# Shaping a nanobody against a bacterial cyclase

The target was a bacterial cyclase, or possibly one domain of it. The site in question comprised a stretch of helix and loop, the edge of an adjoining strand and a second loop nearby.

Target sequence: MFTLQIEHKIKDFALWKAAFDRDPVNRAASGVTAYRINQPVDDPHFVVVELDFEQREQAEALLANLQAKVWNSAEAAPALEGTPKTRILQGAA

The starting binder was a 119-residue nanobody: QVQLVESGGGLVQPGGSLRLSCAASGRTFDDSTDNWVRQPPGKGLEWVSGINPDIFFPTYADSVEGRFTIIRDNDKKMVYLQMTSLKTEDTAVYYCARTRPGDIKLEYEGQGTQVTVSS

Predicted complex (target, then binder):
């Protein structure tokens, strides 16, 4: 199992969630098997997203699509602030 | 209950073109991601193309990119798959499918439409 972890600042969570739900990357077709959305307990203008995959290549491809097509589009990512921090994680235990 | 009705399939020669249509009934069209999937003879389902609501971000499988175009028409509540430069490996039953907001599962409710590419 592999997980793409993404964290970044947001202007507003409701705005961010609406954009996330529009699903511009097509999570089902990208191989996402589950996901989690969290916020720091003390920062409502920040989001942490984890997306799970069976294969590393699927996580890498979705990240590339986010970088190329979504995060540079004000229409697709209207709530994004700053540059997202990302990691691809491998199951360790 | 939402239903998806596919049409536009047929027999076509290699290099030919077809346009598939998907009519959606029900009230969730405006906020769902639309997809085309196909099932080649004797094989499992293979995702072909998708397009999100509102902002119309099309995505394609590598095997069809450059040859197929997905089109979403919100006024008519229709999704199309324009296929060109068809190859024999494109022979399949084509289904449209939807993913609701916040969901990761494709929902299939139609019978599909047969596309046969043969000399």
């Amino acid at each position: 199992m592999f997980t793409l972890q993404i964290e970044h600042k947001i202007k507003d969570f409701a705005l961010w969630k609406a954009a996330f739900d529009r699903d511009p990357v097509n999570r089902a077709a990208s191989g996402v098997t589950a996901y989690r959305i969290n916020q720091p307990v003390d920062d409502p203008h920040f989001v942490v997203v984890e997306l799970d995959f069976e294969q590393r290549e699927q996580a890498e491809a979705l990240l590339a699509n986010l970088q190329a097509k979504v995060w540079n589009s004000a229409e697709a990512a209207p709530a994004l602030e700053g540059t997202p921090k990302t990691r691809i994680l491998q199951g360790a235990a | 209950q939402v239903q998806l009705v596919e049409s536009g399939g047929g027999l076509v020669q290699p290099g030919g073109s077809l346009r598939l249509s998907c009519a959606a009934s029900g009230r969730t069209f405006d906020d769902s991601t639309d997809n085309w999937v196909r099932q080649p003879p004797g094989k499992g389902l293979e995702w072909v193309s998708g397009i999100n609501p509102d902002i119309f971000f099309p995505t394609y499988a590598d095997s069809v990119e450059g040859r197929f175009t997905i089109i979403r028409d919100n006024d008519k509540k229709m999704v199309y798959l324009q296929m060109t430069s068809l190859k024999t490996e494109d022979t399949a039953v084509y289904y449209c499918a939807r993913t609701r907001p916040g969901d990761i599962k494709l929902e299939y409710e139609g019978q599909g439409t047969q596309v046969t590419v043969s000399s």

All structures and outcomes here came from a structure prediction model, and real binding may differ. Numbering runs sequentially along each chain, with no antibody scheme. Each round mutated the parent sequence, meaning the best binder up to that point.

## Round 1

Phe57→Leu + Gly102→Leu altered the binder's second and third recognition loops, CDR2 and CDR3. Neither original residue had assignable contacts, because the starting nanobody could not be placed reliably on the target. The pair was predicted to be detrimental to binding relative to the parent sequence and was dropped. Placement remained uncertain, leaving no structural explanation.

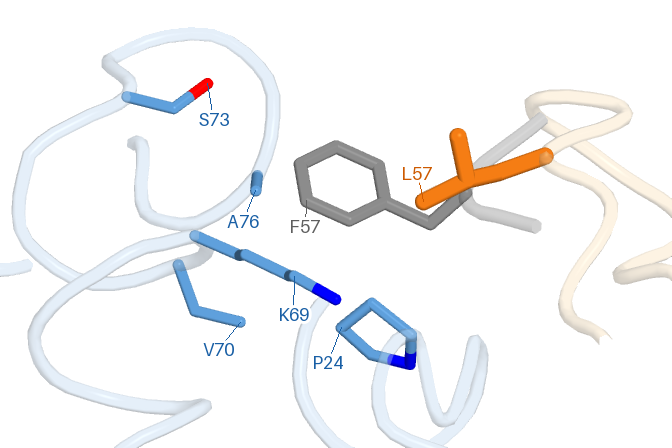
Phe57→Leu, with the old side chain in gray, the new one in orange, and target residues including Pro24, Lys69 and Ala76 in blue. The close-ups each come from a single predicted structure, whose polar contacts are dashed; only those that persist from model to model count as bonds in the text.

## Round 2

Asn35→Ser + Thr99→Ala shortened two polar side chains whose partners were likewise unknown. In terms of predicted binding, this was a step backward, and the parent sequence stayed. The mutant had no dependable orientation, and neither mutation could be singled out.

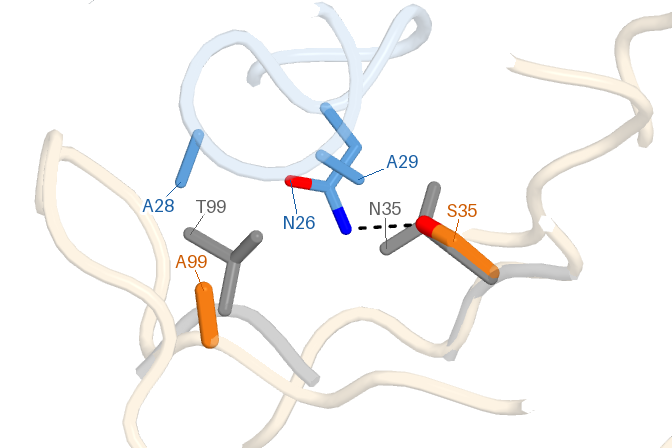
Asn35→Ser + Thr99→Ala with target Asn26, Ala28 and Ala29, the old binder superimposed on the new pose.

## Round 3

Asp54→Asn + Phe57→Trp removed a charge and enlarged a ring in CDR2, still without trustworthy starting contacts. With these mutations, modelled binding weakened, and both were discarded. The complex was too uncertain to show why.

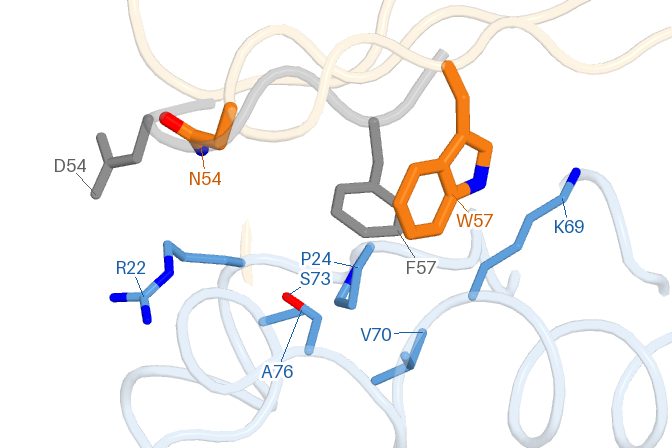
Asp54→Asn + Phe57→Trp with target residues including Arg22, Pro24, Lys69 and Ala76.

## Round 4

Thr33→Ala + Ile55→Leu replaced two β-branched residues, neither with established partners. Predicted binding suffered, so the starting sequence remained the parent. Again there was no credible interface to interpret.

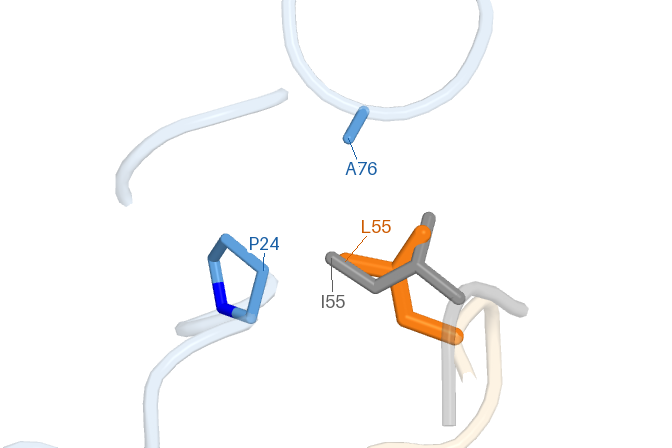
Ile55→Leu with target Pro24 and Ala76, the old binder superimposed on the new pose.

## Round 5

Leu106→Phe put an aromatic ring in CDR3, replacing a leucine whose contacts were undefined. It raised predicted affinity greatly and entered the parent sequence.

The nanobody now had a credible pose, with Phe106 lying against the target's helical Ala28 and Ala29. Adjacent alanines offer a shallow nonpolar surface, which a broad ring probably covered better than a branched side chain could.

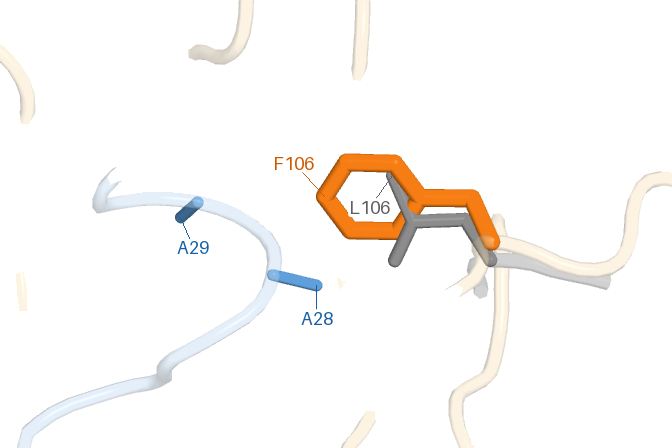
Leu106→Phe with target Ala28 and Ala29.

## Round 6

Ile55→Gly + Ile104→Val trimmed two isoleucines, the first resting on target Ala76 and the second on target Val32, Thr33 and Tyr35. The pair was predicted to be highly beneficial and was carried forward.

Gly55 made no persistent contact, while Val104 kept its predecessor's partners and added target Ala28. Binder Thr33 and Thr59 gained hydrogen bonds to target Asp23 and Asn26, respectively. Binder Phe57 left target Lys69 and met target Arg22, against which binder Asp54 stopped packing. Removing bulk seemed to let the interface reseat, though the two contributions could not be separated.

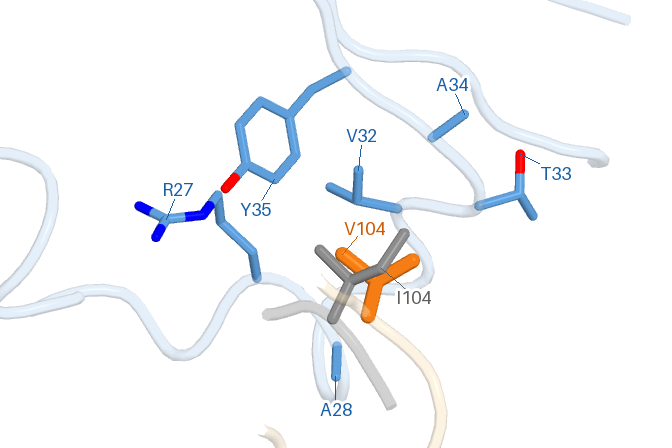
Ile104→Val with target residues including Ala28, Val32, Thr33 and Tyr35.

## Round 7

Asn35→Ser, this time alone, shortened a side chain that hydrogen-bonded to target Asn26. For computed binding it was a long step backward, and asparagine stayed. Serine still made the bond, so the contacts did not explain the loss. Perhaps the longer amide filled the space better.

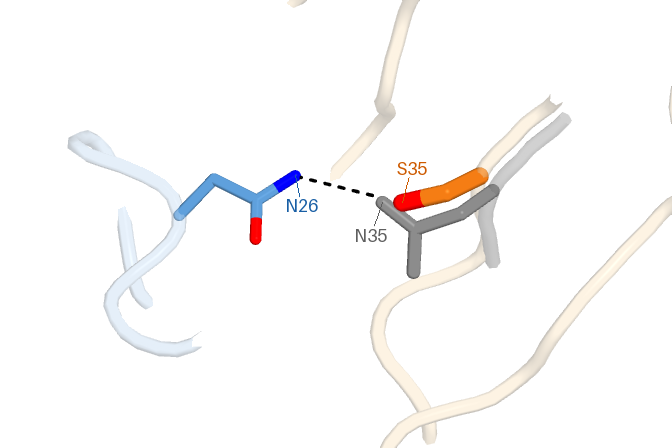
Asn35→Ser with target Asn26.

## Round 8

Asn35→Asp + Gly50→Asn changed two neighbours of target Asn26, its hydrogen-bonding partner and a glycine that only grazed it. Modelled binding weakened sharply, and the pair was dropped. The nanobody could no longer be placed reliably. Burying a charge or crowding the space beside the glycine could each have been responsible.

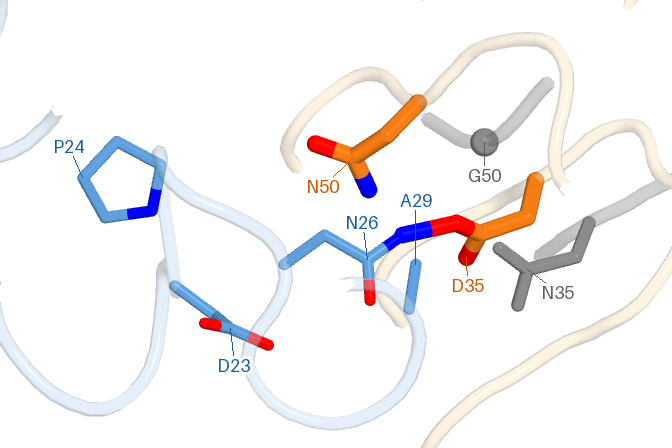
Asn35→Asp + Gly50→Asn with target Asp23, Pro24, Asn26 and Ala29.

## Round 9

Next came Asn52→Met + Val104→Ile. Asn52 had packed against target Arg22 and hydrogen-bonded to its backbone, while Val104 sat between target Ala28 and the strand. Predicted binding suffered badly, and the parent sequence stood.

Met52 touched target Arg22 and Pro24 without that bond, and Ile104 lost target Ala28. Binder Pro101 and Gly102 engaged target Asp21, but binder Thr33 released target Asp23, and binder Pro53 and Phe57 left Arg22. The new contacts apparently could not repay those surrendered.

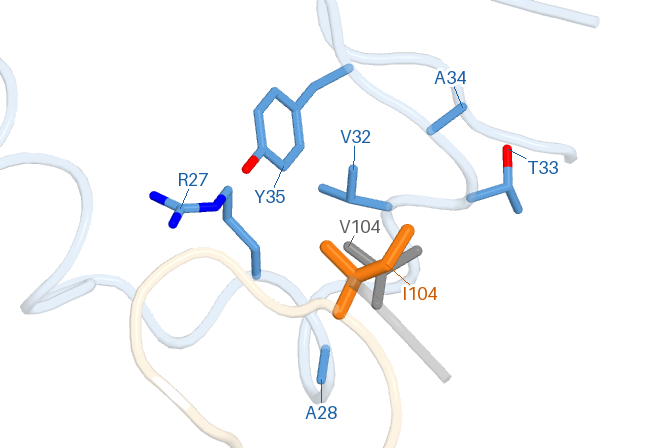
Val104→Ile with target residues including Ala28, Val32, Thr33 and Tyr35.

## Round 10

Pro53→Gln replaced a proline that leaned on target Arg22. It lowered predicted affinity steeply and was not kept. Glutamine merely brushed target Asp21 and Arg22, and the hydrogen bonds from binder Thr33 and Thr59 disappeared. Because proline restricts the backbone, it probably helped shape CDR2 as well as supplying a contact.

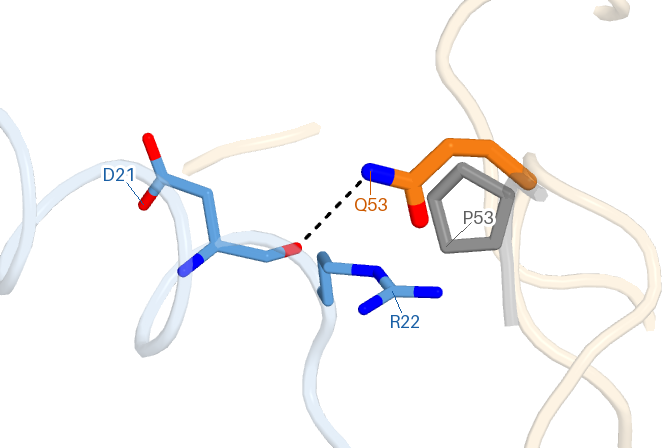
Pro53→Gln with target Asp21 and Arg22.

## Round 11

Asn52→Asp + Phe57→Leu changed the amide bonded to target Arg22 and the ring lying against target Arg22, Pro24 and Ala76. The pair was expected to be severely detrimental to binding and was set aside.

Asp52, normally unable to donate a side-chain hydrogen bond, rested on target Pro24, and Leu57 on target Lys69. Binder Asp30 and Asp31 gained a hydrogen bond and a salt bridge, respectively, to Arg22. Binder Thr33 met target Asn26, but binder Thr59 lost its bond there, and binder Val104 left target Ala28. This suggested a shifted, poorer fit despite the added salt bridge.

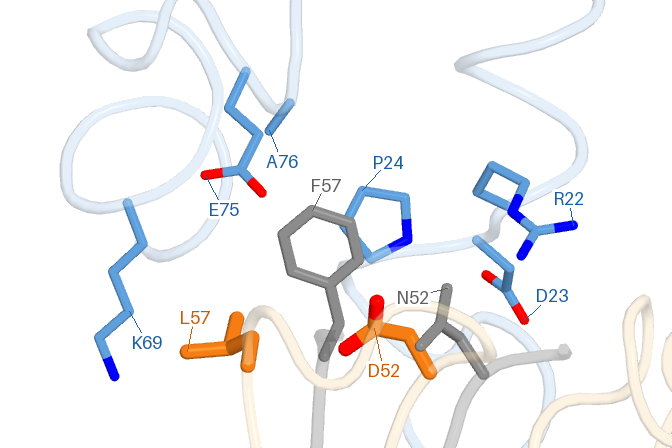
Asn52→Asp + Phe57→Leu with target residues including Arg22, Pro24, Lys69 and Ala76.

## Round 12

Phe57→His + Gly102→Thr altered the same ring and a glycine whose backbone hydrogen-bonded to target Tyr35. In predicted binding, the mutant fell far behind the parent sequence, which was retained.

His57 kept only target Pro24. Thr102 skimmed Tyr35, while binder Pro101 took over the backbone bond and touched target Asp21. The smaller, more polar ring may have bridged the target's loops poorly, although the threonine could also have contributed.

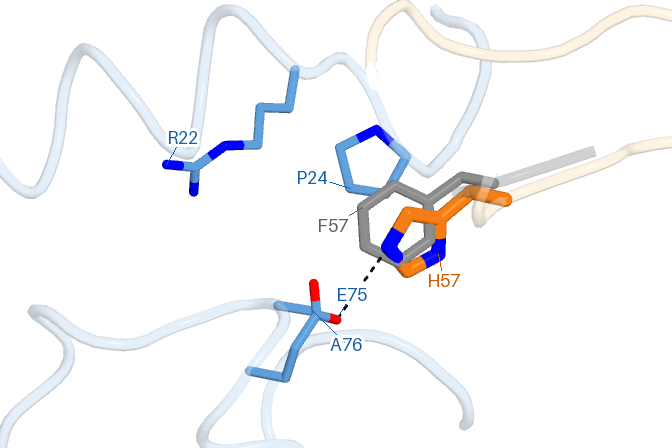
Phe57→His with target Arg22, Pro24, Glu75 and Ala76.

## Round 13

Phe106→His exchanged the ring covering target Ala28 and Ala29. With this mutation, computed binding weakened greatly, so phenylalanine remained. Histidine found no lasting partner, and binder Pro53 and Val104 lost target Arg22 and Ala28, respectively. Taken with the earlier leucine, this suggested that the alanine patch needed both breadth and hydrophobicity.

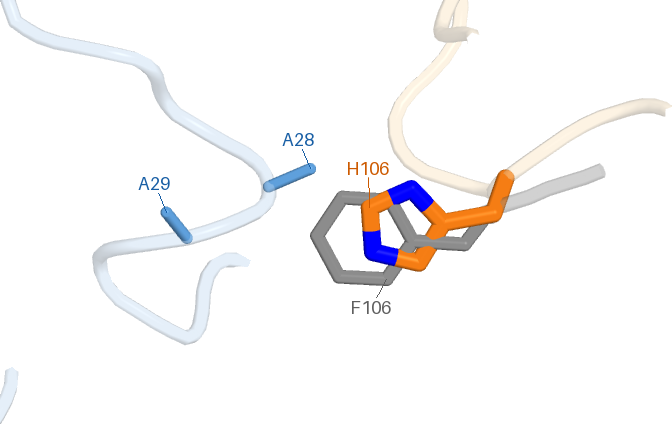
Phe106→His with target Ala28 and Ala29.

## Round 14

Phe57→Met substituted a flexible chain for the ring on target Arg22, Pro24 and Ala76. Predicted binding suffered heavily, and the mutation was dropped. Methionine lay against target Pro24 and Lys69, while binder Phe56 picked up Arg22 and Ala76. Hydrophobicity alone seemed insufficient here, with a rigid ring better suited to spanning Pro24 and Ala76.

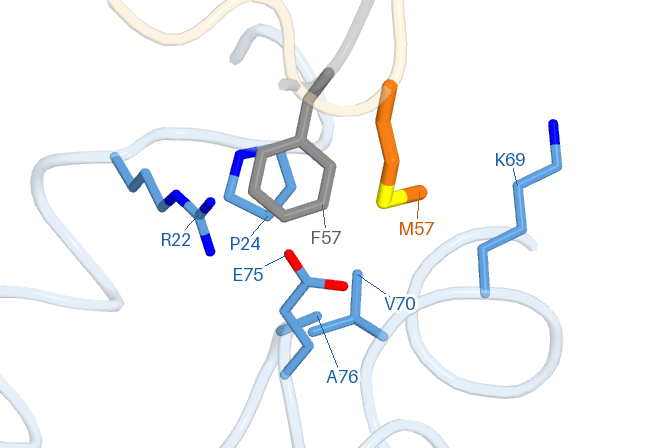
Phe57→Met with target residues including Arg22, Pro24, Lys69 and Ala76.

## Round 15

Thr33→Ile + Phe56→Asp removed the binder hydroxyl bonded to target Asp23 and a ring in glancing contact with target Arg22 and Glu75. The pair lowered expected affinity by a wide margin and was discarded.

Ile33 pressed against Asp23 without a hydrogen bond. Asp56 formed a salt bridge with Arg22 but sat near the negatively charged Glu75, and binder Pro53 lost its packing. Both covering a carboxylate with hydrocarbon and bringing like charges together were plausible costs.

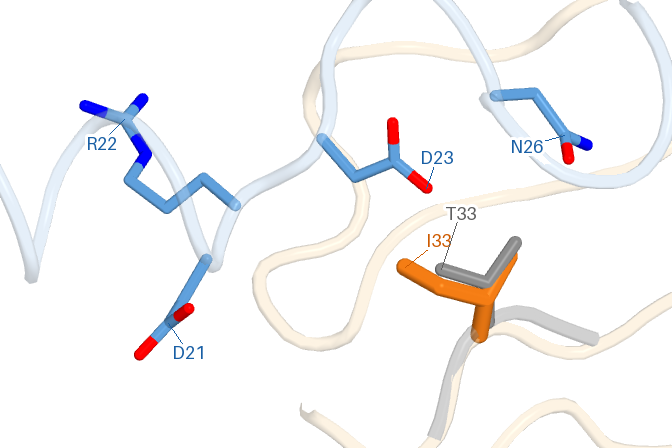
Thr33→Ile with target Asp21, Arg22, Asp23 and Asn26.

## Round 16

Asn52→His + Phe56→Leu replaced the amide holding the backbone of target Arg22 and the ring skirting target Arg22 and Glu75. The model judged this strongly detrimental to binding, and the parent sequence stayed.

His52 packed against target Asp21 and Arg22 and bonded to both backbones, while Leu56 had no stable contact. Binder Thr33 and Pro53, however, lost their partners. The bulkier histidine may have made its bonds at its neighbours' expense, though it was not tested alone.

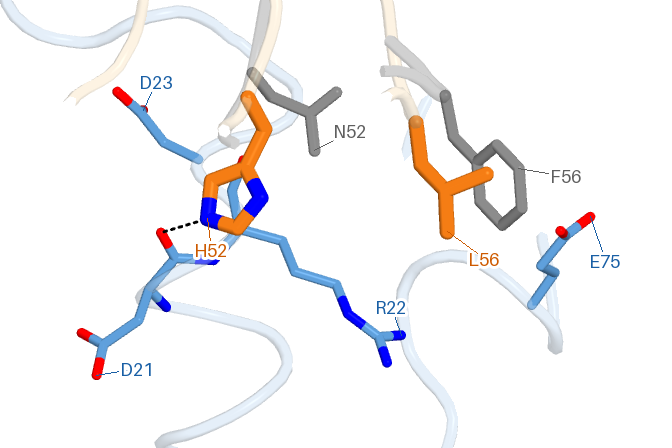
Asn52→His + Phe56→Leu with target Asp21, Arg22, Asp23 and Glu75.

## Round 17

Asp103→Ser removed a charge from a CDR3 residue that scarcely reached target Tyr35. In terms of predicted binding, it was neither a clear gain nor a loss, and aspartate was retained. Serine made the same marginal contact, suggesting that neither side chain contributed much.

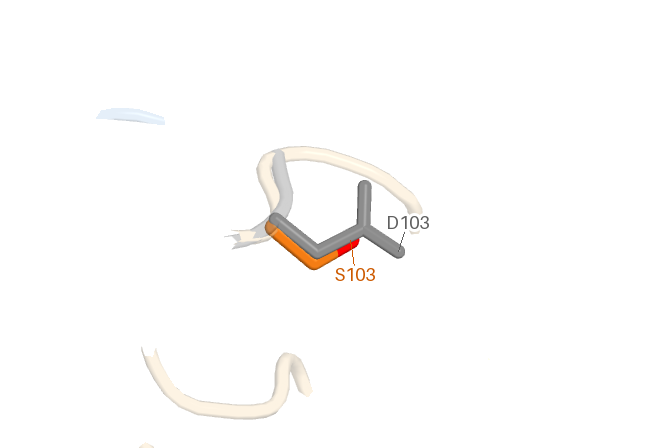
Asp103→Ser, with no target residue near enough to be drawn.

## Round 18

Asp34→Met + Phe57→Tyr changed a residue with no consistent target contact and the ring on target Arg22, Pro24 and Ala76. With this pair, predicted binding improved, and both mutations were kept.

Met34 also lacked a steady partner, and Tyr57 held Pro24 and Ala76 but no longer packed against Arg22. These contacts did not explain the gain. The hydroxyl may have suited a partly exposed position, or methionine may have acted within the nanobody.

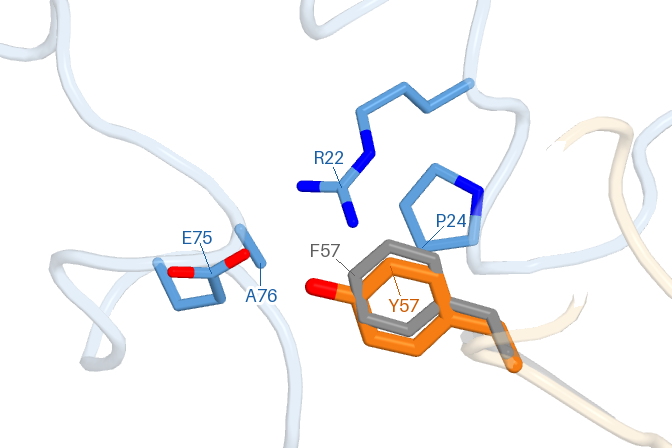
Phe57→Tyr with target Arg22, Pro24, Glu75 and Ala76.

## What this target wants from a binder

The best design came from round 18 and carried Asp34→Met + Ile55→Gly + Phe57→Tyr + Ile104→Val + Leu106→Phe. It had a confidently modelled interface and was predicted to bind far better than the start.

Its sequence: QVQLVESGGGLVQPGGSLRLSCAASGRTFDDSTMNWVRQPPGKGLEWVSGINPDGFYPTYADSVEGRFTIIRDNDKKMVYLQMTSLKTEDTAVYYCARTRPGDVKFEYEGQGTQVTVSS

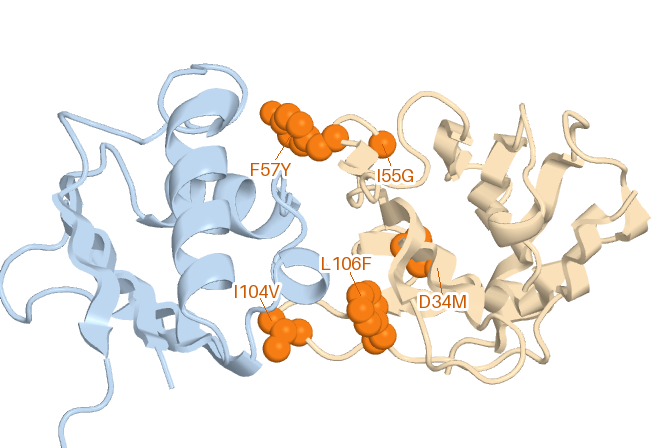
The whole final complex, with the target in pale blue, the binder in pale orange and side chains differing from the start as orange spheres.

The predictions favored nonpolar packing on either side of a polar centre. On one side, binder Phe106 covered target Ala28 and Ala29, joined at Ala29 by binder Trp47, while the binder's compact Val104 fitted against target Ala28, Val32, Thr33 and Tyr35. On the other, tyrosine or phenylalanine at binder position 57 spanned target Pro24 and Ala76.

In the centre, they favored small, neutral hydrogen-bonding side chains: binder Thr33 for target Asp23, binder Asn35 and Thr59 for target Asn26, and binder Asn52 for the backbone of target Arg22. That arginine also packed against binder Pro53 and formed a salt bridge with binder Asp54. The best binder had glycines at 50, 55 and 102, though none was tested in isolation.

The clearest things to avoid in the binder were leucine or histidine at 106, methionine at 57, serine at 35 and glutamine at 53. Paired mutations also argued against replacing its Thr33 or Asn52. An extra salt bridge or hydrogen bond did not rescue predicted binding when the existing polar network was disrupted.